# Reshaping a nanobody against the ribonuclease P protein

The surface this nanobody covered on the bacterial ribonuclease P protein component was mostly helical: an arginine-rich stretch beside a hydrophobic patch, with acidic residues at the edges.

Target: MERLQSHRDFVTVLKRRRKAGGKDIVVHYLVPDDHHDDDDRTVHRRLGLAVSKSVGHAVTRNTVKRRFRVLARAHEDLLPAHCDIVLRAKPSAATASFASLDQQIAKAFATVAHKVAEA

Starting nanobody: EVQLVESGGGLVQPGGSLRLSCTASGMVSDIDYMGWYRQAPGNQRELAATILEGGKLYYADSVKGRFTISRDKNTVYLQMNSLKPEDTAVYYCHLYKEYSPYRSESYWGQGTQVTVSS

The two are predicted to dock like this:
């Protein structure tokens, strides 16, 4: 899973208005239409994190960001092979347990895959 | 280059104990997260125990007080006491390392079966 690096890429994902939520998180997603006309043998997933100042001070935000990175990587195989993801923290993510975030991210990623498969 | 090999699973009676081990091959230092997930048939893989940043230990509520996670160099252990039938699952070792702000890797063991049955 690679990093979404540009503001433009973040905005593109968010403007698609496709999401799966949890108590403390929101997962926005985008599946590229034109650049993946072959099969699912290749994997290309990008991750962006949206952890605003409403979550807390810099130390708190960095802890949430790091936990999001490890948990998104741990559940990456639940996502479509080709997708861009923005994982957003609600303010309550600052006090959510690691196991609660783990469960929410896994469930949200599975929901993304289900929604993509319905299209 | 980093590979994880689990061992220590098996069949035990309720109330029994097992100790899982997971050895990371190669030179592995500064691991950010190391822990154990488990997956029962037909269920999603769930977190059992992990060693968080700063060495802080975390346990799922379902195993707290019965399981103990520990680390010695390149080996992580899961001591499982007072085992219950609902602990029956394949247990996976999980390691996460950030190499740079732009590169991270998640590593999984092949899994070791734990069966708790009378």
């Amino acid at each position: 899973m690679e990093r979404l690096q540009s503001h433009r890429d973040f905005v593109t994902v968010l403007k698609r208005r496709r999401k799966a939520g949890g108590k403390d998180i929101v997962v926005h997603y985008l599946v590229p239409d034109d650049h993946h006309d072959d099969d699912d043998r290749t994997v290309h997933r990008r991750l962006g994190l949206a952890v605003s100042k409403s979550v807390g001070h810099a130390v708190t935000r960095n802890t949430v960001k790091r936990r999001f990175r490890v948990l998104a990587r741990a559940h990456e195989d639940l996502l479509p092979a080709h997708c861009d993801i923005v994982l957003r923290a609600k303010p309550s993510a600052a006090t959510a347990s690691f196991a609660s975030l783990d469960q929410q991210i896994a469930k949200a990623f599975a929901t993304v895959a289900h929604k993509v498969a319905e299209a | 280059e980093v590979q994880l090999v689990e061992s220590g699973g098996g069949l035990v009676q309720p109330g029994g104990s097992l100790r899982l081990s997971c050895t990371a091959s190669g030179m592995v230092s500064d691991i950010d997260y190391m822990g154990w997930y488990r997956q029962a048939p037909g269920n999603q893989r769930e977190l059992a125990a992990t060693i968080l940043e700063g060495g802080k230990l975390y346990y799922a509520d379902s195993v707290k007080g019965r399981f103990t996670i520990s680390r010695d160099k390149n080996t992580v252990y899961l001591q499982m006491n007072s085992l219950k039938p609902e602990d029956t699952a394949v247990y996976y070792c999980h390691l996460y390392k950030e190499y740079s702000p732009y590169r991270s890797e998640s590593y999984w063991g092949q899994g070791t079966q734990v069966t708790v049955s009378s």

Residues are numbered sequentially along each chain, not by an antibody scheme. All structures and binding effects here were computed from predicted interfaces, and none was measured. Each step made one or more swaps in the parent sequence, the best design up to that point, and was compared with it.

## 1. Ser106 to Asn

Swapping Ser106 to Asn in the binder's CDR3 loop brought a large predicted loss. Like serine, asparagine lay against target Arg73, and it added a hydrogen bond to that residue's backbone. Binder Ser104 gained a hydrogen bond to Arg73, while binder Glu105 lost its salt bridge there. These trades did not clearly explain so large a drop.

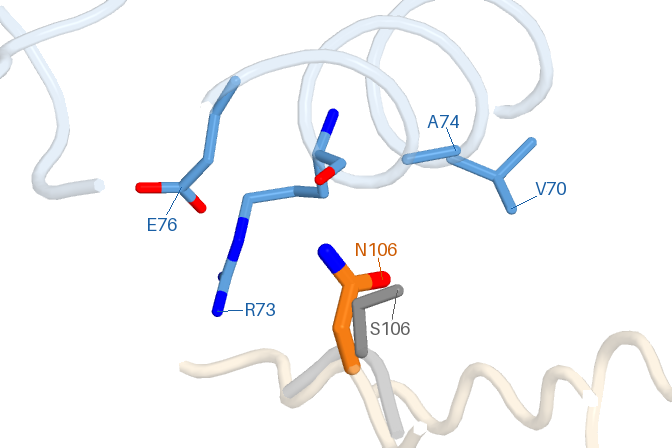
Binder Ser106 (old side chain, gray) to Asn (new, orange), with target Val70, Arg73, Ala74 and Glu76 in blue. Each close-up shows one of several predicted models, with close polar atoms joined by dashes; the discussion ignores those that don't recur across predictions.

## 2. Glu98 to Gln

With Glu98 to Gln in CDR3, the modelled interaction got weaker. Glutamate had rested against target Arg69 and formed a salt bridge with it, whereas glutamine only grazed it. The two side chains are similar in size, so the missing negative charge was the likely cause.

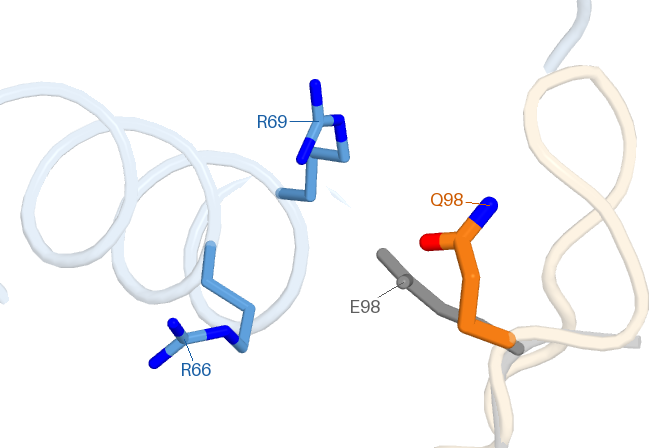
Binder Glu98 to Gln, with target Arg66 and Arg69.

## 3. Leu52 to Tyr, Tyr96 to Leu, Glu98 to Asp

Together, Leu52 to Tyr, Tyr96 to Leu and Glu98 to Asp came out far behind in the prediction. In the parent sequence, Leu52 in CDR2 touched target Phe98, Tyr96 in CDR3 covered target Arg69, Val70 and Arg73, and Glu98 paired with Arg69. The variant had no reliable pose, and no single swap could be blamed.

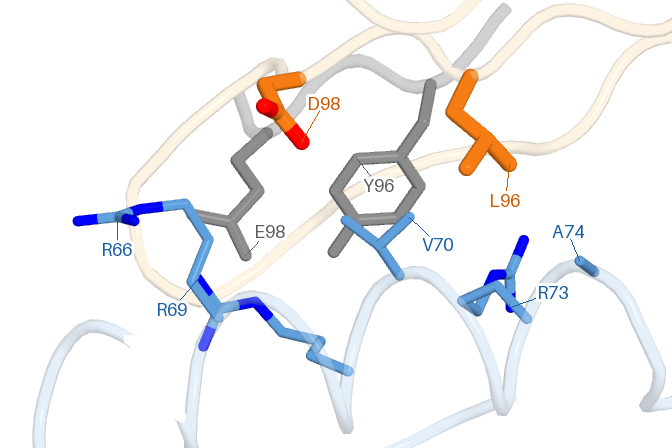
Binder Tyr96 to Leu and Glu98 to Asp, with target Arg66, Arg69, Val70, Arg73 and Ala74.

## 4. Tyr96 to Val

Tyr96 to Val alone caused a large predicted loss, leaving the nanobody's placement uncertain. A tyrosine ring offers a broad face to arginine side chains and to hydrophobic neighbours. Valine was probably too small to span target Arg69, Val70 and Arg73 as the ring had.

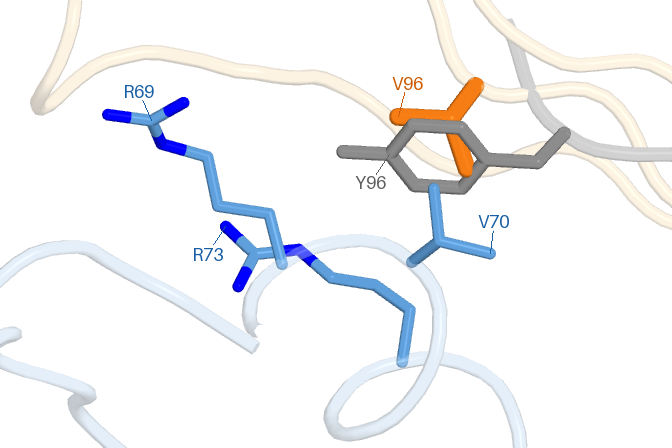
Binder Tyr96 to Val, with target Arg69, Val70 and Arg73.

## 5. Tyr58 to Phe

Tyr58 to Phe in CDR2 left the prediction essentially unchanged. Either ring sat against target Ala99, suggesting that the tyrosine hydroxyl contributed little. The parent sequence kept its tyrosine.

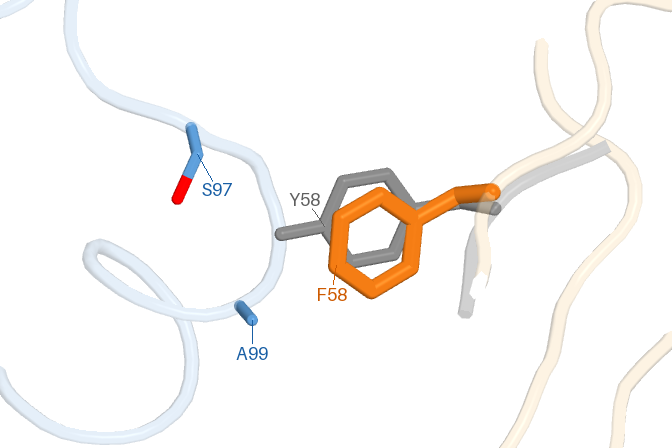
Binder Tyr58 to Phe, with target Ser97 and Ala99.

## 6. Tyr33 to Glu, Tyr96 to Phe, Ser104 to Lys

On combining Tyr33 to Glu, Tyr96 to Phe and Ser104 to Lys, the modelled interface deteriorated sharply, with no dependable pose. Tyr33 in CDR1 had contacted target Arg66, Val70 and Phe98, and Ser104 had made a backbone hydrogen bond to target Arg73. Burying a glutamate or placing lysine near arginine could each have hurt, so this did not show whether phenylalanine could replace Tyr96.

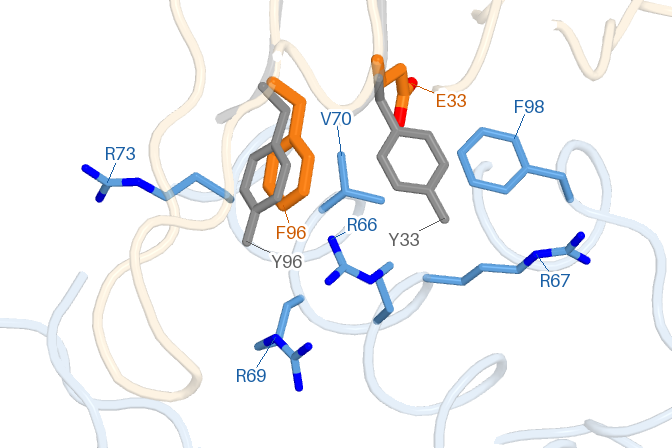
Binder Tyr33 to Glu and Tyr96 to Phe, laid onto the parent's pose, with target Arg66, Arg67, Arg69, Val70, Arg73 and Phe98.

## 7. Leu52 to Ile, Tyr96 to Leu, Tyr102 to Gly

Leu52 to Ile, Tyr96 to Leu and Tyr102 to Gly fell far behind in the prediction. No trustworthy arrangement emerged to compare with the old contacts, which included CDR3's Tyr102 against target Gln5. Losing the ring at binder position 96 was a plausible cause, though the other swaps may have contributed.

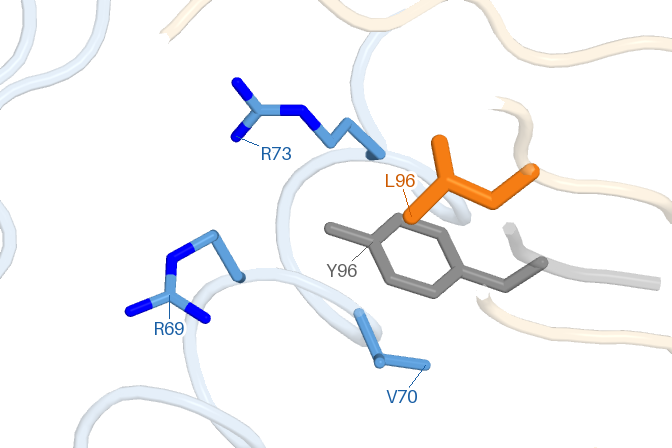
Binder Tyr96 to Leu, with target Arg69, Val70 and Arg73.

## 8. Tyr33 to Ile, Leu52 to Pro, Tyr96 to Arg

A large predicted loss followed Tyr33 to Ile, Leu52 to Pro and Tyr96 to Arg, and the complex could not be modelled with confidence. All the original residues had touched the hydrophobic patch at target Val70 and Phe98. Proline may have distorted CDR2, and the new arginine may have been repelled by target Arg69 and Arg73.

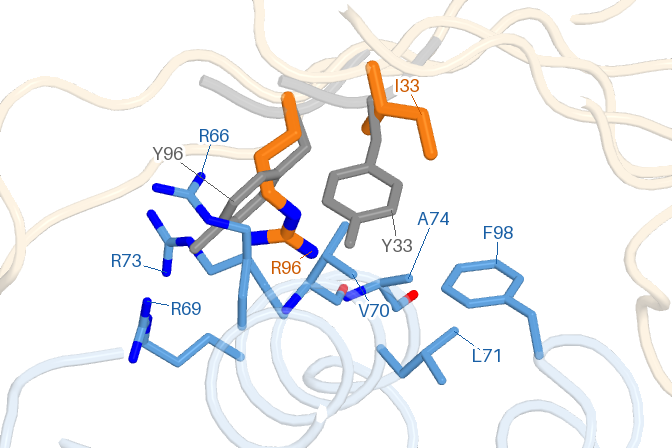
Binder Tyr96 to Arg and Tyr33 to Ile, laid onto the parent's pose, with target Arg66, Arg69, Val70, Leu71, Arg73, Ala74 and Phe98.

## 9. Glu98 to Val

Glu98 to Val made the modelled interaction much weaker, and the pose became unreliable. Valine is short and nonpolar, so it could not reproduce the salt bridge to target Arg69. It fared worse than glutamine had, perhaps because it also gave up polarity and reach.

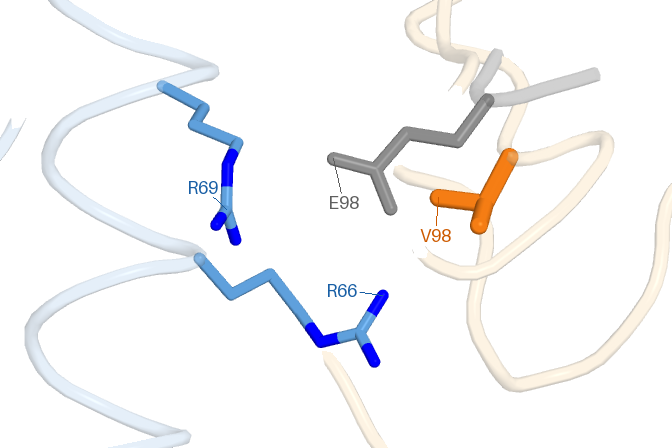
Binder Glu98 to Val, with target Arg66 and Arg69.

## 10. Pro101 to Trp

Pro101 to Trp in CDR3 came out level in the prediction and was not kept. The hydrogen bond to target Arg3 survived, as it came from the binder's backbone. Neighbouring Tyr102 lost touch with target Gln5 at no evident cost.

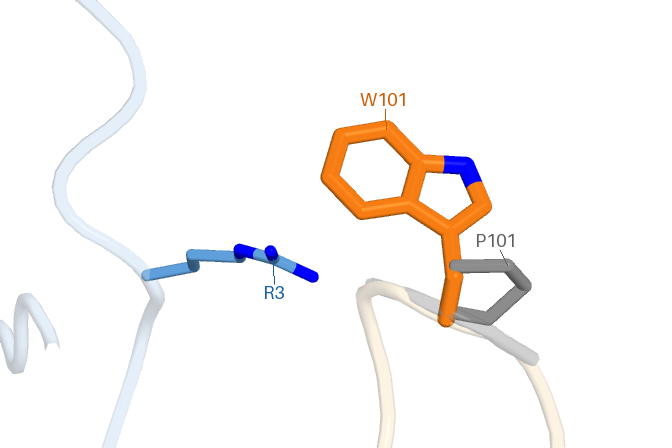
Binder Pro101 to Trp, with target Arg3.

## 11. Glu98 to Ile

The modelled interface deteriorated greatly with Glu98 to Ile, which yielded no convincing pose. Isoleucine offers more hydrophobic surface than valine, but that apparently could not stand in for a charged partner to target Arg69.

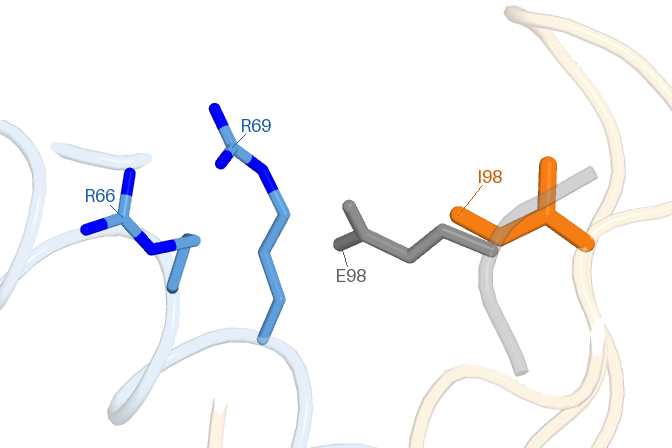
Binder Glu98 to Ile, with target Arg66 and Arg69.

## 12. Ser104 to Thr

Ser104 to Thr gave a predicted gain and entered the parent sequence. Threonine kept the backbone hydrogen bond to target Arg73 and added a side-chain one. Binder His94 and Trp108 made new contacts with target Ala74, and Pro101 traded target Arg3 for Arg69, while the Tyr102 contact with target Gln5 and the Glu105 salt bridge disappeared. The branched side chain may have settled CDR3 differently against the helix.

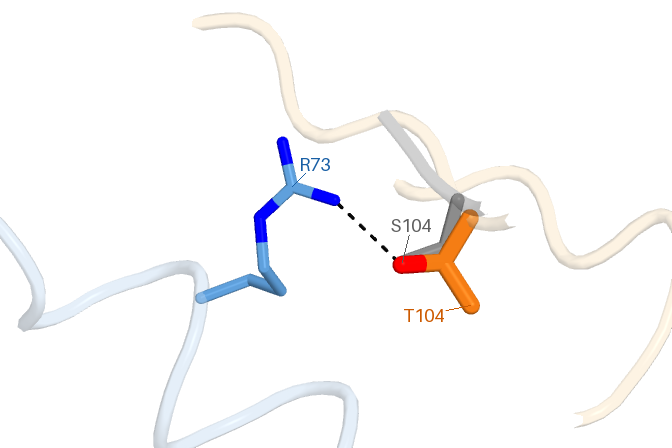
Binder Ser104 to Thr, with target Arg73.

## 13. Tyr58 to Asp

The modelled interaction got stronger with Tyr58 to Asp, and the swap was carried forward. Where the ring had simply leaned on target Ala99, aspartate touched target Phe98 and hydrogen-bonded to the backbone of both. These residues begin a helix, where exposed backbone NH groups suit a carboxylate, which probably explained the gain. Binder Leu47 also engaged target Asp102, although the contacts newly made by His94, Pro101 and Trp108 in step 12 faded.

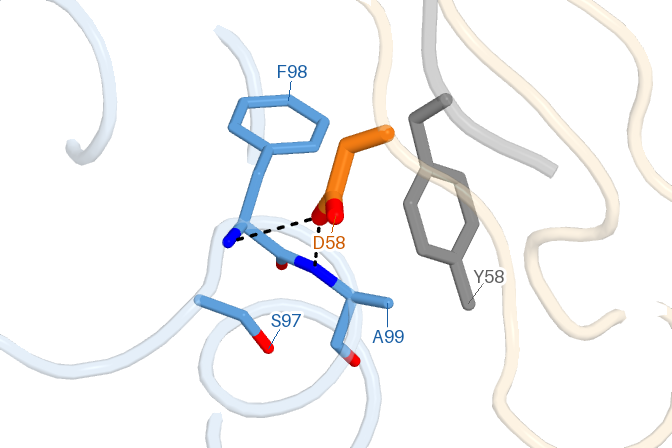
Binder Tyr58 to Asp, with target Ser97, Phe98 and Ala99.

## 14. Leu52 to Phe

Leu52 to Phe landed far behind in the prediction. The ring still met target Phe98, but binder Tyr33 lost contact with target Arg66, and binder Glu53 lost its salt bridge to target Arg67. The extra bulk may have nudged these neighbours out of place.

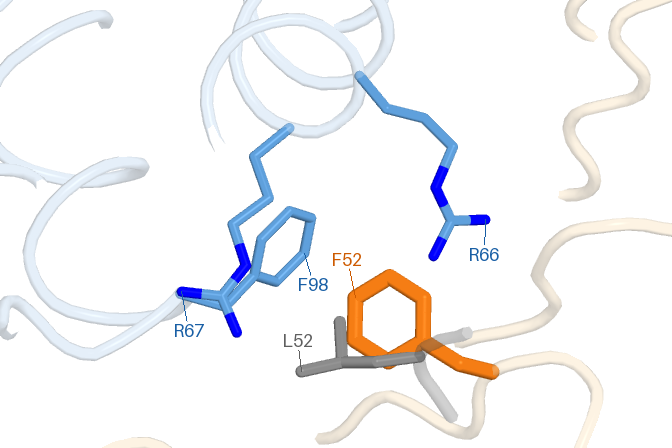
Binder Leu52 to Phe, with target Arg66, Arg67 and Phe98.

## 15. Thr104 to Asp

Thr104 to Asp made no real predicted difference, so threonine stayed. Both residues held target Arg73 through a backbone hydrogen bond, and the added charge formed no salt bridge in this model.

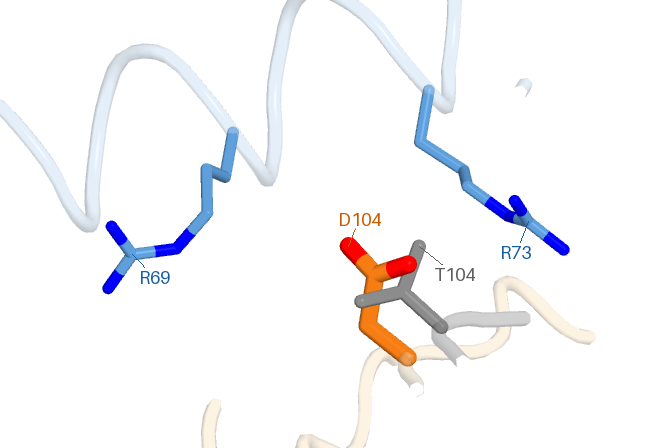
Binder Thr104 to Asp, with target Arg69 and Arg73.

## 16. Tyr96 to Lys, Glu98 to Trp, Glu105 to Arg

With Tyr96 to Lys, Glu98 to Trp and Glu105 to Arg, the predicted loss was large and the pose uncertain. The swaps removed the central ring along with the acids that paired with target Arg69 and Arg73 in this parent. They also brought positive charge to a positive surface, so repulsion may have compounded the damage.

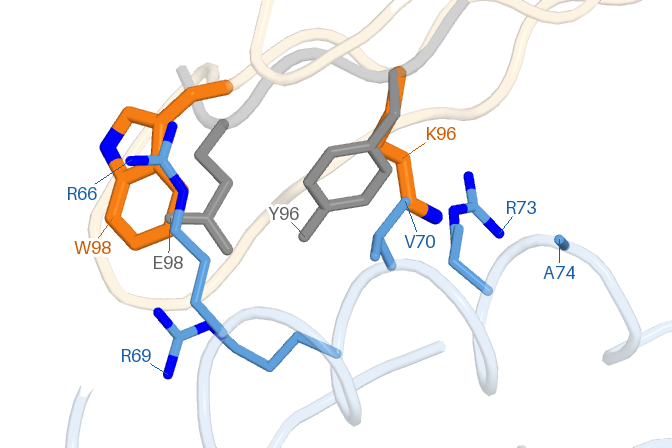
Binder Tyr96 to Lys and Glu98 to Trp, laid onto the parent's pose, with target Arg66, Arg69, Val70, Arg73 and Ala74.

## 17. Thr50 to Tyr, Thr104 to Asp, Ser106 to Asn

Thr50 to Tyr, Thr104 to Asp and Ser106 to Asn came out ahead in the prediction, and all joined the parent sequence. Tyr50 in CDR2 reached target Val70 as well as Phe98, which binder Tyr33 no longer touched. Asp104 formed salt bridges with target Arg3 and Arg73, and Asn106 lay against Arg73, which serine had only brushed. Binder Glu98 added a salt bridge to target Arg66, and His94 regained target Ala74.

Alone, Asp104 had been neutral and Asn106, in an earlier parent, costly. Tyr50 was never tested alone, so the credit belonged to the combination.

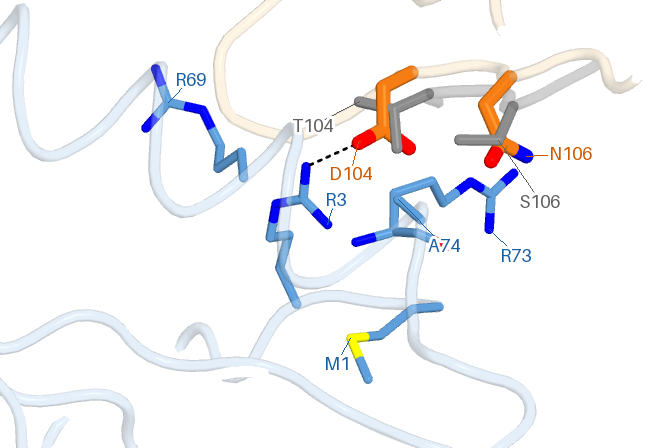
Binder Thr104 to Asp and Ser106 to Asn, with target Met1, Arg3, Arg69, Arg73 and Ala74.

## 18. Pro101 to Leu

The modelled interface held steady with Pro101 to Leu, and proline was retained. The backbone hydrogen bond to target Arg3 persisted, while Arg3 gained a salt bridge with binder Glu98 and lost contact with binder Tyr102. As with tryptophan, the side chain here seemed to matter little.

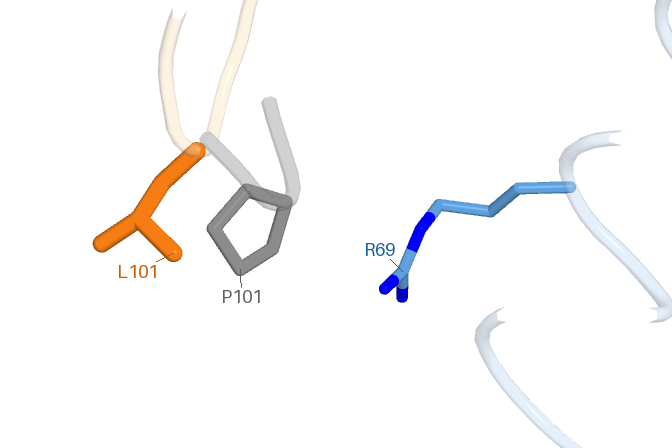
Binder Pro101 to Leu, with target Arg69.

## 19. Tyr96 to Val, Glu98 to Gln, Glu105 to Asp

Tyr96 to Val, Glu98 to Gln and Glu105 to Asp left the modelled interaction far weaker, without a credible pose. The first two had each hurt alone, and here they removed the central ring and the salt bridges to target Arg66 and Arg69. Glu105 had hardly reached target Arg73 in this parent, and its share of the loss was unknown.

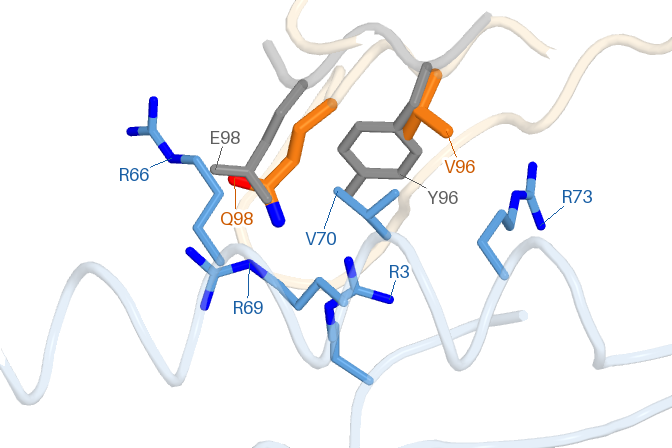
Binder Glu98 to Gln and Tyr96 to Val, laid onto the parent's pose, with target Arg3, Arg66, Arg69, Val70 and Arg73.

## What this target wants from a binder

The best design came from step 17 and carried Tyr50, Asp58, Asp104 and Asn106. It had a confidently modelled interface and came out far ahead of the starting nanobody in the prediction.

Final nanobody: EVQLVESGGGLVQPGGSLRLSCTASGMVSDIDYMGWYRQAPGNQRELAAYILEGGKLDYADSVKGRFTISRDKNTVYLQMNSLKPEDTAVYYCHLYKEYSPYRDENYWGQGTQVTVSS

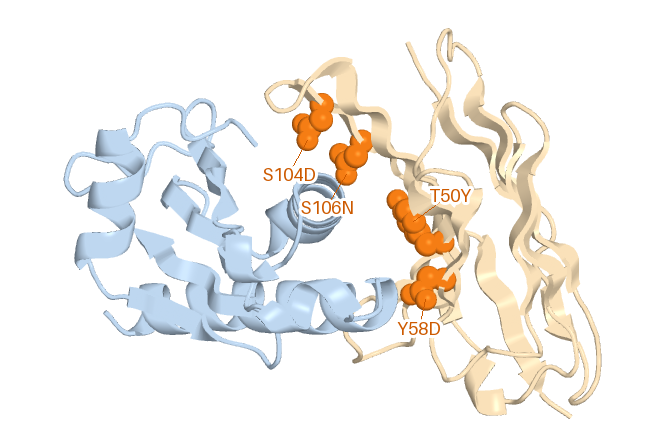
The final complex, with the target in pale blue, the binder in pale orange and side chains that differ from the start as orange spheres.

The predictions favored a hydrophobic centre surrounded by acids. Binder Tyr96 spanned target Arg69, Val70 and Arg73, and every variant lacking it fell far behind, though only valine was tested alone. Binder Tyr33, Leu47, Tyr50 and Leu52 covered the patch at target Val70 and Phe98.

Around that centre, the models favored binder Glu98 facing target Arg66 and Arg69, and Asp58 at the backbone of target Phe98 and Ala99. Asp104 and Asn106 suited target Arg73 as a package with Tyr50. Binder Glu53 paired with target Arg67, and framework Tyr37 and Arg45 met target Asp102 and Asp77, though none of these was varied. Binder position 101 tolerated quite different side chains.

The predictions argued against shrinking Tyr96, neutralizing Glu98 or enlarging Leu52 to an aromatic ring. Less directly, since those swaps always came in groups, they also disfavored adding positive charge opposite the target's arginines.